User: What chemical problem does this site on a DUF3509 domain-containing protein pose for an antibody Fv?

Target: MERICSLLNEALTPYQTHLGTADPSGNRQLTVHDPLSGITLRRTVSERQLQEQRLLIDLVDGLHRDLQIAEGRLQPCVIAALQHRQQPQGTFA

Starting antibody: VH: QVQLVQSGAEVKKPGASVKVSCKASGYAFTHSYMHWVRQAPGQGLEWMGYINIRNGDTKYAQNFQDRVTMTRDTSISTAYMELSRLRSDDTAVYYCARGYHLALETSPLGYWGQGTTVTVSS VL: DIVMSQSPSSLSASVGDRVTITCKSSQSLYRSKFELNLLAWYQQKPGKSPKLLIYWASDRESGVPDRFSGSGSGTDFTLTISSLQPEDFATYYCQQSRSGFTFGQGTKLEIK

In silico complex, binder last:
Amino acid sequence: MERICSLLNEALTPYQTHLGTADPSGNRQLTVHDPLSGITLRRTVSERQLQEQRLLIDLVDGLHRDLQIAEGRLQPCVIAALQHRQQPQGTFA
Amino acid sequence: QVQLVQSGAEVKKPGASVKVSCKASGYAFTHSYMHWVRQAPGQGLEWMGYINIRNGDTKYAQNFQDRVTMTRDTSISTAYMELSRLRSDDTAVYYCARGYHLALETSPLGYWGQGTTVTVSS
Amino acid sequence: DIVMSQSPSSLSASVGDRVTITCKSSQSLYRSKFELNLLAWYQQKPGKSPKLLIYWASDRESGVPDRFSGSGSGTDFTLTISSLQPEDFATYYCQQSRSGFTFGQGTKLEIK
């Protein structure tokens, strides 16, 4: 789990990531947040996705694709306004 | 579905520069690193460097540090490699390559362009 | 820079043979933060772009036949083809990504 968290954090830089606690089925909520743009993605992830490296890679690639799509929808004035706020909106543990 | 399509072959004279393009599709281009690797005729693979597409930061191999420039244009999903002060021993096939793990700097190179032949002759 | 040395430079083998190619690095490729050896193997056929076979020393890329396996850690790594097929005629490269990127010199595999 510590190795997986390290890989996940590295692969999702500069975004803030939070991996919630496991539910009874072993699933967790993954939250990916960009404090500069305000974009937040949430995904339910399985224990298998976190433990099998190939599935983890697919998860991360999908998240980056979804983040790029969401970022492409931001208007320049919105992006500029968010960038002038000086600080990220919180941190993930 | 990931595709890297490179510009066509080039013939250059010594002392000139060459700029090779690599157009990407099928993935989050702005969230990736693009690498450039060359291969002289009958020789092995030689890593030239990478560019972080999101922020434009580059890392170049020592041998190319003073002659290579890597850039990108995110509006057309295209990365560029420019090599200046060409010599005859720069004759090679030049590849762009994307990491297998999209955003990991240390990722192995999972996706490769078709290669661009650059011939440097007098 | 981390220097990568492959051996042999070339070899000839018959279909069905077990083939072993070695790769040595001048520094350890182990990254303790990830608990991984940052070593990859590529196959390149004449006139084609390289194809990733193995990453992190031992993990096969999707679609790579299981006759290809990687092993080793630290500075010593091995690519094994357990039963050589005619389509395995190619040049094989190791590559480190621990500090910059460096390829080995290549091993040309000829099949008789």
């Amino acid at each position: 789990m510590e190795r997986i968290c390290s890989l996940l954090n590295e692969a999702l830089t500069p975004y803030q990531t939070h991996l919630g606690t496991a539910d009874p089925s072993g699933n967790r909520q993954l939250t990916v947040h960009d404090p500069l743009s305000g974009i937040t993605l949430r995904r339910t992830v399985s224990e298998r996705q976190l433990q099998e490296q190939r599935l983890l890679i697919d998860l991360v690639d999908g998240l980056h694709r979804d983040l790029q799509i969401a970022e492409g929808r931001l208007q320049p004035c919105v992006i500029a306004a968010l960038q002038h706020r000086q600080q990220p909106q919180g941190t993930f543990a | 579905q990931v595709q890297l399509v490179q510009s066509g072959a080039e013939v250059k004279k010594p002392g000139a520069s060459v700029k090779v393009s690599c157009k990407a599709s099928g993935y989050a281009f702005t969230h990736s690193y693009m690498h450039w690797v060359r291969q002289a005729p009958g020789q092995g693979l030689e890593w030239m460097g990478y560019i972080n597409i999101r922020n434009g930061d580059t890392k170049y191999a020592q041998n190319f540090q003073d002659r290579v420039t890597m850039t990108r244009d995110t509006s057309i999903s295209t990365a560029y490699m420019e090599l200046s002060r060409l010599r005859s021993d720069d004759t090679a096939v030049y590849y762009c390559a994307r990491g297998y793990h999209l955003a990991l700097e240390t990722s192995p190179l999972g996706y490769w362009g078709q290669g661009t032949t650059v011939t440097v002759s007098s | 820079d981390i220097v990568m040395s492959q051996s042999p430079s070339s070899l000839s083998a018959s279909v069905g043979d077990r083939v072993t190619i070695t790769c040595k690095s001048s520094q350890s490729l182990y990254r303790s933060k990830f608990e991984l050896n940052l070593l990859a193997w590529y196959q390149q056929k004449p006139g084609k772009s390289p194809k990733l076979l193995i990453y992190w020393a031992s993990d096969r890329e999707s679609g790579v036949p299981d006759r290809f396996s990687g092993s080793g850690s630290g500075t010593d790594f091995t690519l094994t083809i357990s039963s050589l097929q005619p389509e395995d005629f190619a040049t094989y490269y190791c590559q480190q990504s621990r500090s910059g990127f460096t390829f080995g010199q290549g091993t040309k595999l000829e099949i008789k």

Reply: The antibody must cover a mostly helical surface where nonpolar Leu7 and Ile57 sit among Glu10, His64, Gln68 and Glu71, polar residues that generally need partners when water is displaced. All structures and shifts in binding here are computed, not measured. Numbering is sequential along each chain, and each mutant is compared with the template, the best design so far.

User: Does changing heavy-chain phenylalanine 29 to proline, with light-chain tyrosine 55 to valine, favour or disfavour binding?

Reply: It disfavours predicted binding. Phe29 in CDR-H1 hydrogen-bonds through its backbone to target Gln68, while framework Tyr55 grazes target Gln53. Proline constrains the backbone and lacks an amide hydrogen, which could disturb that bond, but the mutant cannot be placed reliably and neither change is isolated.

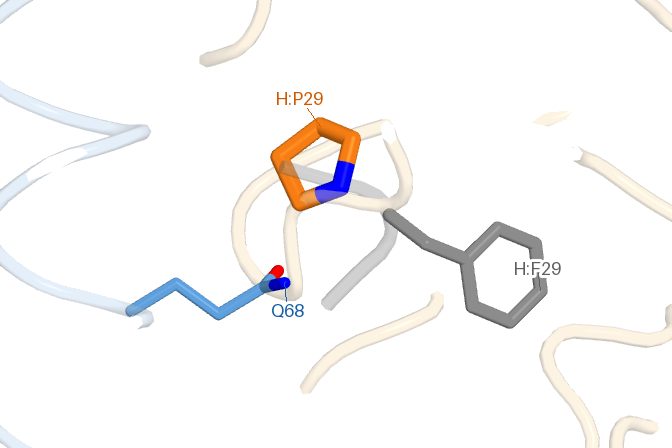
Heavy-chain phenylalanine 29 to proline, overlaid on the template's pose near target Gln68, with the old side chain gray, the new orange and target residues blue. In every panel, a dashed line is a polar contact in that particular model; the text goes by what most predictions agree on, which may be fewer bonds.

User: True or false: heavy-chain arginine 54 to isoleucine plus tyrosine 100 to valine alters binding very little.

Reply: False; modelled binding deteriorates. Arg54 in CDR-H2 hydrogen-bonds to target Tyr15 and forms a salt bridge with Glu71; Tyr100 in CDR-H3 rests against target Ile57. The new arrangement is uncertain, though losing either the charge or the ring could matter.

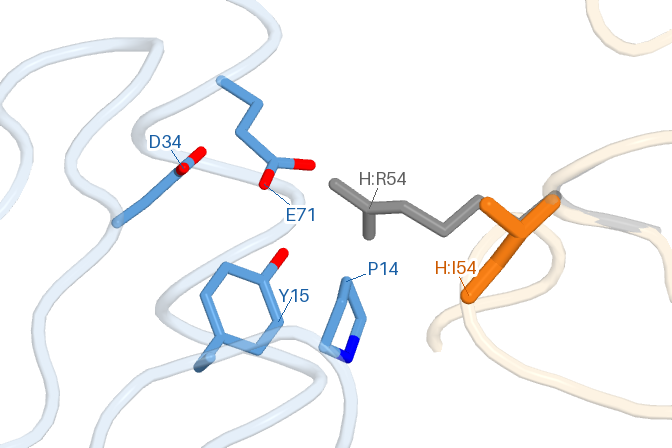
Heavy-chain arginine 54 to isoleucine, overlaid on the template's pose near target Tyr15 and Glu71.

User: Is binding increased, decreased or unchanged by heavy-chain leucine 102 to arginine?

Reply: Decreased, by prediction. Leu102 in CDR-H3 lies against target Asp61 and His64, its backbone hydrogen-bonded to Asp61. No dependable pose emerges for arginine. Despite the nearby acid, a long, charged side chain may fit poorly here.

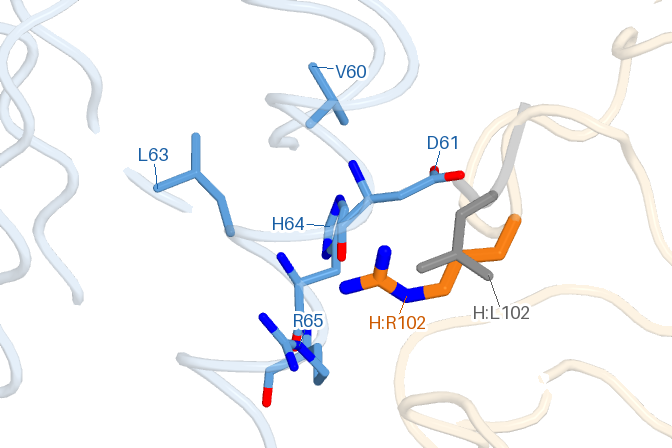
Heavy-chain leucine 102 to arginine, overlaid on the template's pose near target Asp61 and His64.

User: Heavy-chain leucine 102 to lysine with light-chain phenylalanine 34 to isoleucine: keep or toss?

Reply: Toss; computed binding worsens. Phe34 in CDR-L1 covers target Ser6, Leu7 and Glu10, and the mutant's contacts are unresolved. Lysine again puts a positive charge where Leu102 sits, a plausible cost, although isoleucine may contribute.

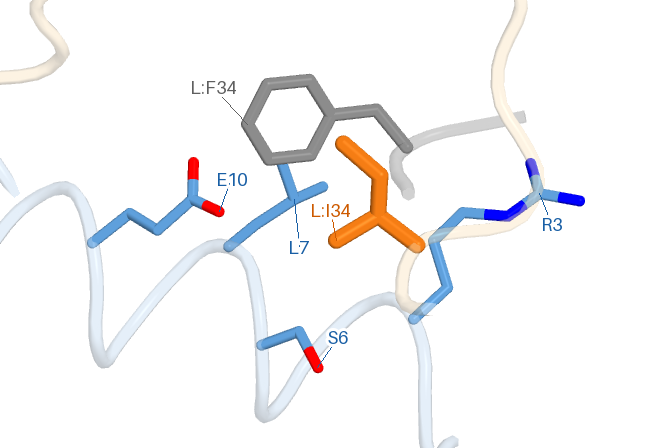
Light-chain phenylalanine 34 to isoleucine beside target Ser6, Leu7 and Glu10.

User: Which way does affinity move with light-chain aspartate 59 to glutamine?

Reply: Predicted affinity stays about level. Asp59 in CDR-L2 only brushes target Gln53 and Arg54, whereas glutamine settles against Gln53. Target Arg54 also gains a hydrogen bond with heavy-chain Tyr100 and a salt bridge with light-chain Glu61. These additions bring no clear benefit, so the starting antibody remains the template.

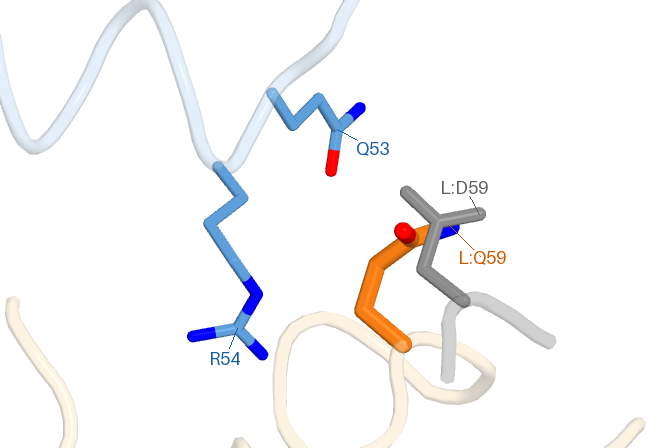
Light-chain aspartate 59 to glutamine beside target Gln53 and Arg54.

User: Do heavy-chain histidine 31 to arginine and arginine 54 to glycine together favour or disfavour binding?

Reply: They are predicted to disfavour it. His31 in CDR-H1 hydrogen-bonds to target Tyr15, His64 and Glu71 and nestles against Leu67 and Gln68. Both replaced residues partner Tyr15 and Glu71, so that polar network probably suffers, though the mutant has no trustworthy pose.

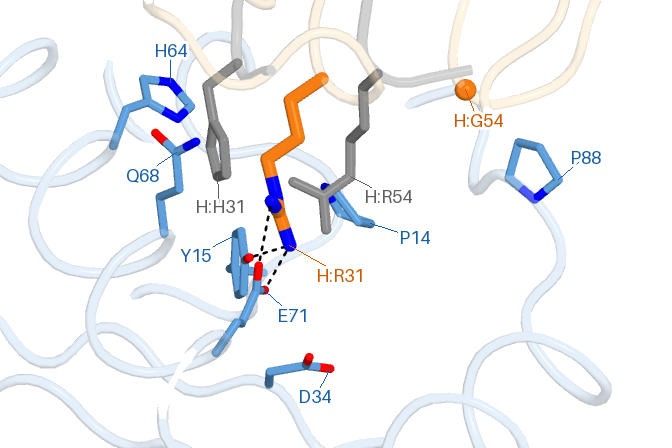
Heavy-chain histidine 31 to arginine and arginine 54 to glycine near target Tyr15, His64 and Glu71.

User: True or false: heavy-chain histidine 31 to serine plus arginine 54 to tyrosine makes little difference.

Reply: False; binding is expected to weaken. Both replacements can hydrogen-bond, but serine is short and tyrosine offers target Glu71 no positive charge. That explanation is tentative because the new contacts are unknown.

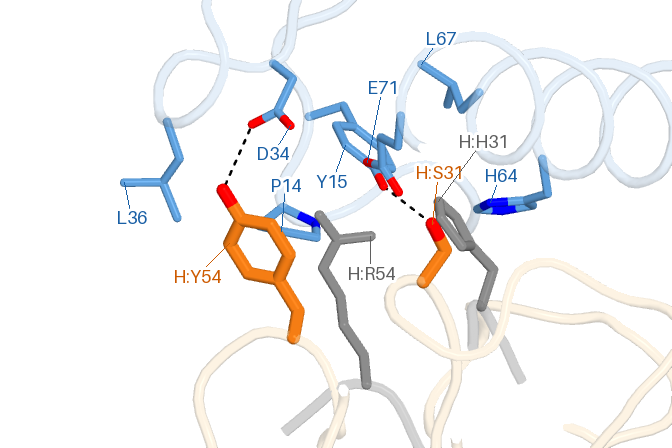
Heavy-chain histidine 31 to serine and arginine 54 to tyrosine near target Tyr15, His64 and Glu71.

User: Classify the effect of heavy-chain histidine 101 to isoleucine on binding.

Reply: Greatly increased in the prediction, and this becomes the template. Both side chains lean from CDR-H3 onto target Ile57, but isoleucine presumably matches that hydrocarbon surface without burying polar ring nitrogens. Elsewhere, light-chain Lys33 gains packing against target Glu10, while heavy-chain Phe29 and Thr30 lose their backbone hydrogen bonds to target Gln68.

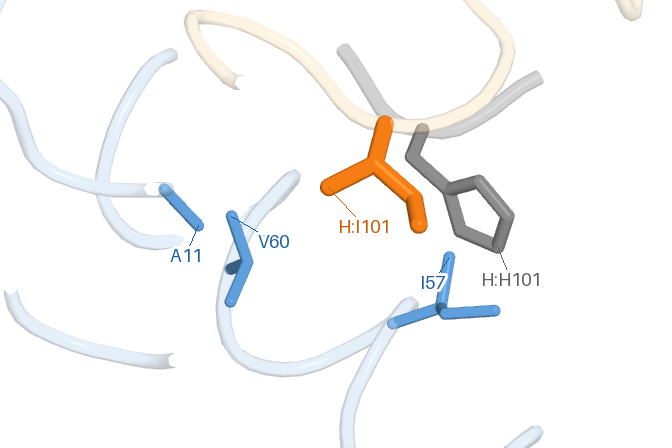
Heavy-chain histidine 101 to isoleucine beside target Ala11, Ile57 and Val60.

User: Light-chain phenylalanine 34 to leucine: keep or toss?

Reply: Keep; modelled binding improves, so it joins the template. Leucine covers the same target residues, Ser6, Leu7 and Glu10. Light-chain Arg31 now forms the salt bridge to Glu10, while light-chain Lys33 lets go of that residue. The smaller side chain may permit this rearrangement. Isoleucine here comes paired with a second change, so it offers no clean comparison.

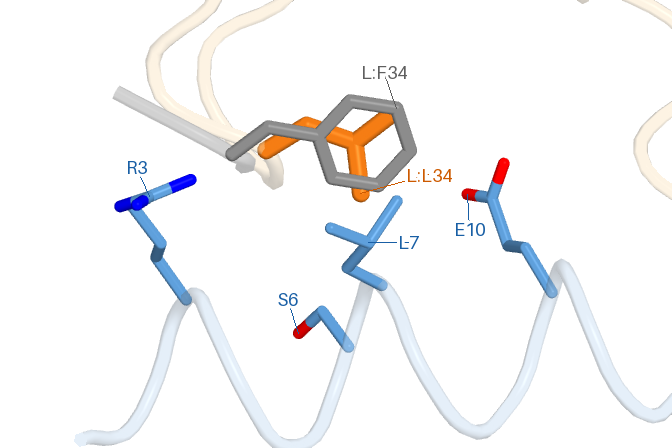
Light-chain phenylalanine 34 to leucine beside target Ser6, Leu7 and Glu10.

User: Where does affinity go with heavy-chain leucine 102 to proline?

Reply: Downward, as computed. Leucine presses against target Asp61 and His64, which proline scarcely reaches. CDR-H1 regains hydrogen bonds to target Gln68 and Tyr15, but these apparently cannot offset lost packing or a constrained loop. Leucine stays.

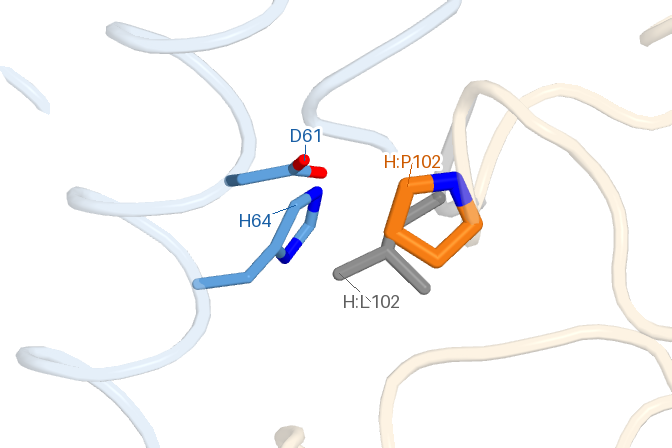
Heavy-chain leucine 102 to proline beside target Asp61 and His64.

User: Does heavy-chain glycine 99 to proline, with alanine 103 to glycine, favour or disfavour binding?

Reply: It favours predicted binding, and both CDR-H3 changes enter the template. Position 99 has no lasting target contact before or after, and position 103 only skims target Glu10, Ala11 and His64, with alanine also brushing Thr13. The gains are nearby: heavy-chain Leu102 makes a backbone hydrogen bond to target His64, and heavy-chain Leu104 settles onto target Leu7 and Ala11. Altered flexibility may reshape the loop, though neither change can be credited alone.

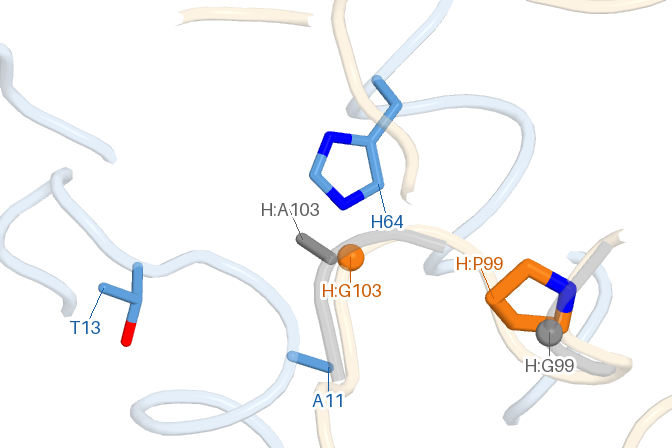
Heavy-chain alanine 103 to glycine and glycine 99 to proline, with target Ala11, Thr13 and His64.

User: True or false: heavy-chain histidine 31 to serine, alone, hardly affects binding.

Reply: False; computed binding deteriorates. Serine still touches and hydrogen-bonds to target His64, but loses the bond to Glu71 and the packing against Leu67 and Gln68. It seems too short to span these partners, so histidine stays.

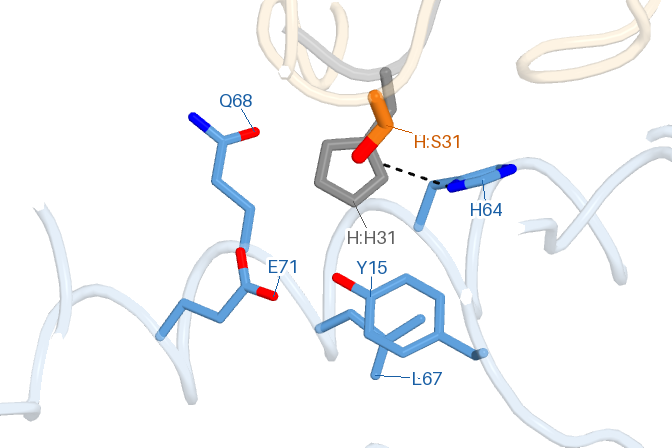
Heavy-chain histidine 31 to serine beside target His64, Leu67, Gln68 and Glu71.

User: Classify the effect of light-chain arginine 31 to tyrosine.

Reply: Predicted binding is essentially unchanged. This CDR-L1 position trades its salt bridge with target Glu10 for a hydrogen bond and packing. Light-chain Asp59 gains a hydrogen bond to target Gln53, and light-chain Lys33 stops resting on target Ser6. The exchanges seem to balance, and the template retains arginine.

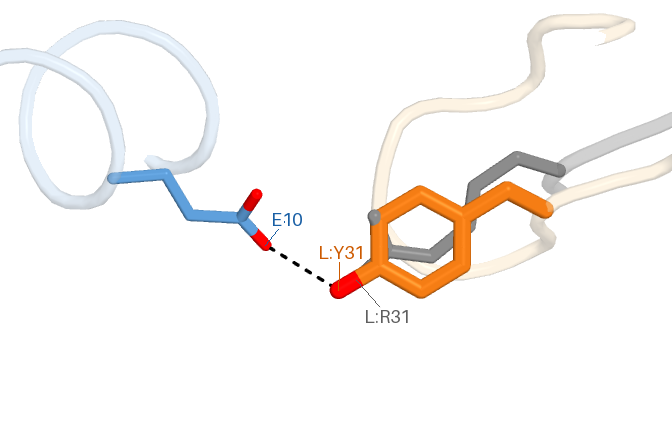
Light-chain arginine 31 to tyrosine beside target Glu10.

User: Heavy-chain histidine 31 to leucine with light-chain glutamate 35 to glutamine: keep or toss?

Reply: Toss; binding is predicted to worsen. Leucine preserves packing against target His64, Leu67 and Gln68, but bonds to His64 only through its backbone and loses Glu71. In CDR-L1, glutamine lies against target Arg3 as glutamate does. Heavy-chain Arg54 gains a salt bridge to target Asp34, and light-chain Asp59 a hydrogen bond to target Gln53. Losing histidine's polar bonds is the likelier cost, though the changes are not separated.

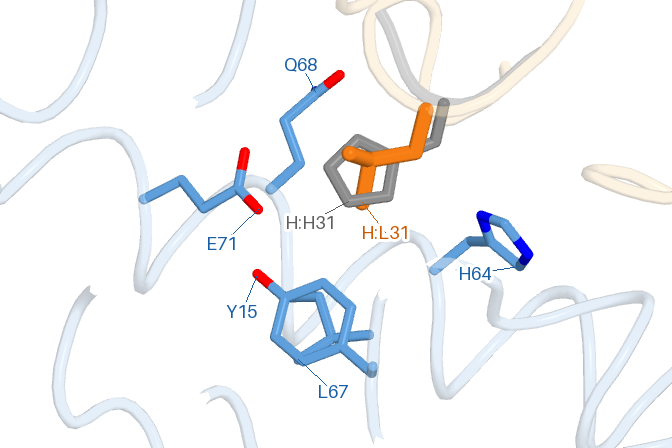
Heavy-chain histidine 31 to leucine beside target His64, Leu67, Gln68 and Glu71.

User: Which way does affinity move with heavy-chain arginine 54 to tyrosine and leucine 102 to proline?

Reply: Downward in the prediction, so neither is kept. Arginine contacts target Pro14 and pairs with Glu71, whereas tyrosine makes only glancing contacts. Proline still meets target His64 but lacks leucine's backbone hydrogen bond to it. Either loss could be responsible.

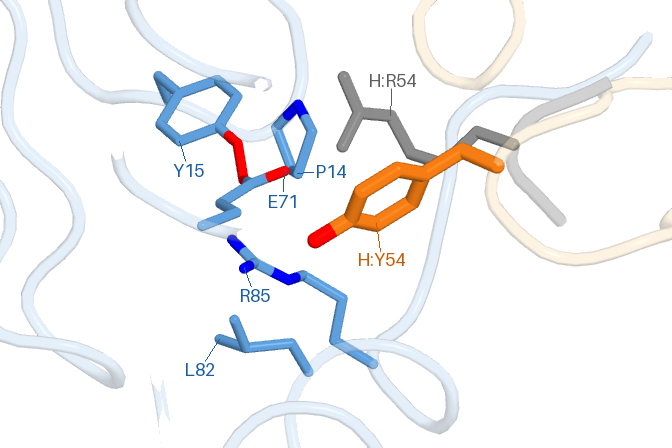
Heavy-chain arginine 54 to tyrosine beside target Pro14, Tyr15 and Glu71.

User: Which design ranks best overall?

Reply: The one combining heavy-chain Pro99, Ile101 and Gly103 with light-chain Leu34. Its interface is confidently modelled, and its predicted binding is far better than the starting antibody's.

Its sequence: VH: QVQLVQSGAEVKKPGASVKVSCKASGYAFTHSYMHWVRQAPGQGLEWMGYINIRNGDTKYAQNFQDRVTMTRDTSISTAYMELSRLRSDDTAVYYCARPYILGLETSPLGYWGQGTTVTVSS VL: DIVMSQSPSSLSASVGDRVTITCKSSQSLYRSKLELNLLAWYQQKPGKSPKLLIYWASDRESGVPDRFSGSGSGTDFTLTISSLQPEDFATYYCQQSRSGFTFGQGTKLEIK

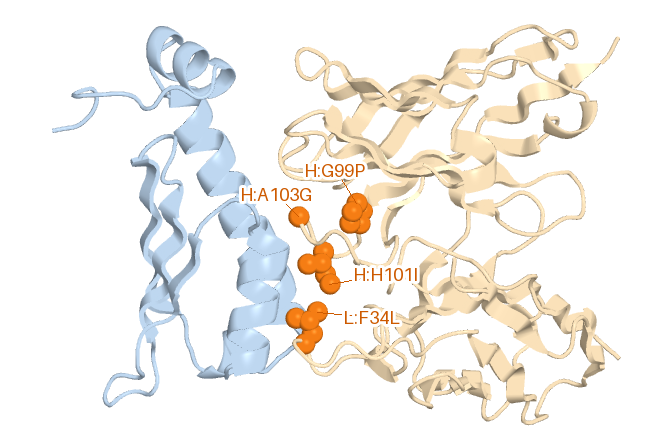
The whole final complex, target pale blue and antibody pale orange, with side chains differing from the start as orange spheres.

User: What does this target want from a binder?

Reply: The predictions favour aliphatic side chains against the helices: heavy-chain Ile101 on target Ile57, heavy-chain Leu102 on target His64, and heavy-chain Leu104 and light-chain Leu34 around target Leu7. Heavy-chain Pro99 and Gly103 are favoured as a pair, perhaps for loop shape.

For target Glu71, they favour heavy-chain His31, which both packs and hydrogen-bonds, and probably the charge of heavy-chain Arg54, though that residue is never changed alone. Target Glu10 accepts either arginine or tyrosine at light-chain position 31. In the heavy chain, the predictions argue against positive charge or proline at 102, shortening His31, and giving up the polar bonds to target Glu71.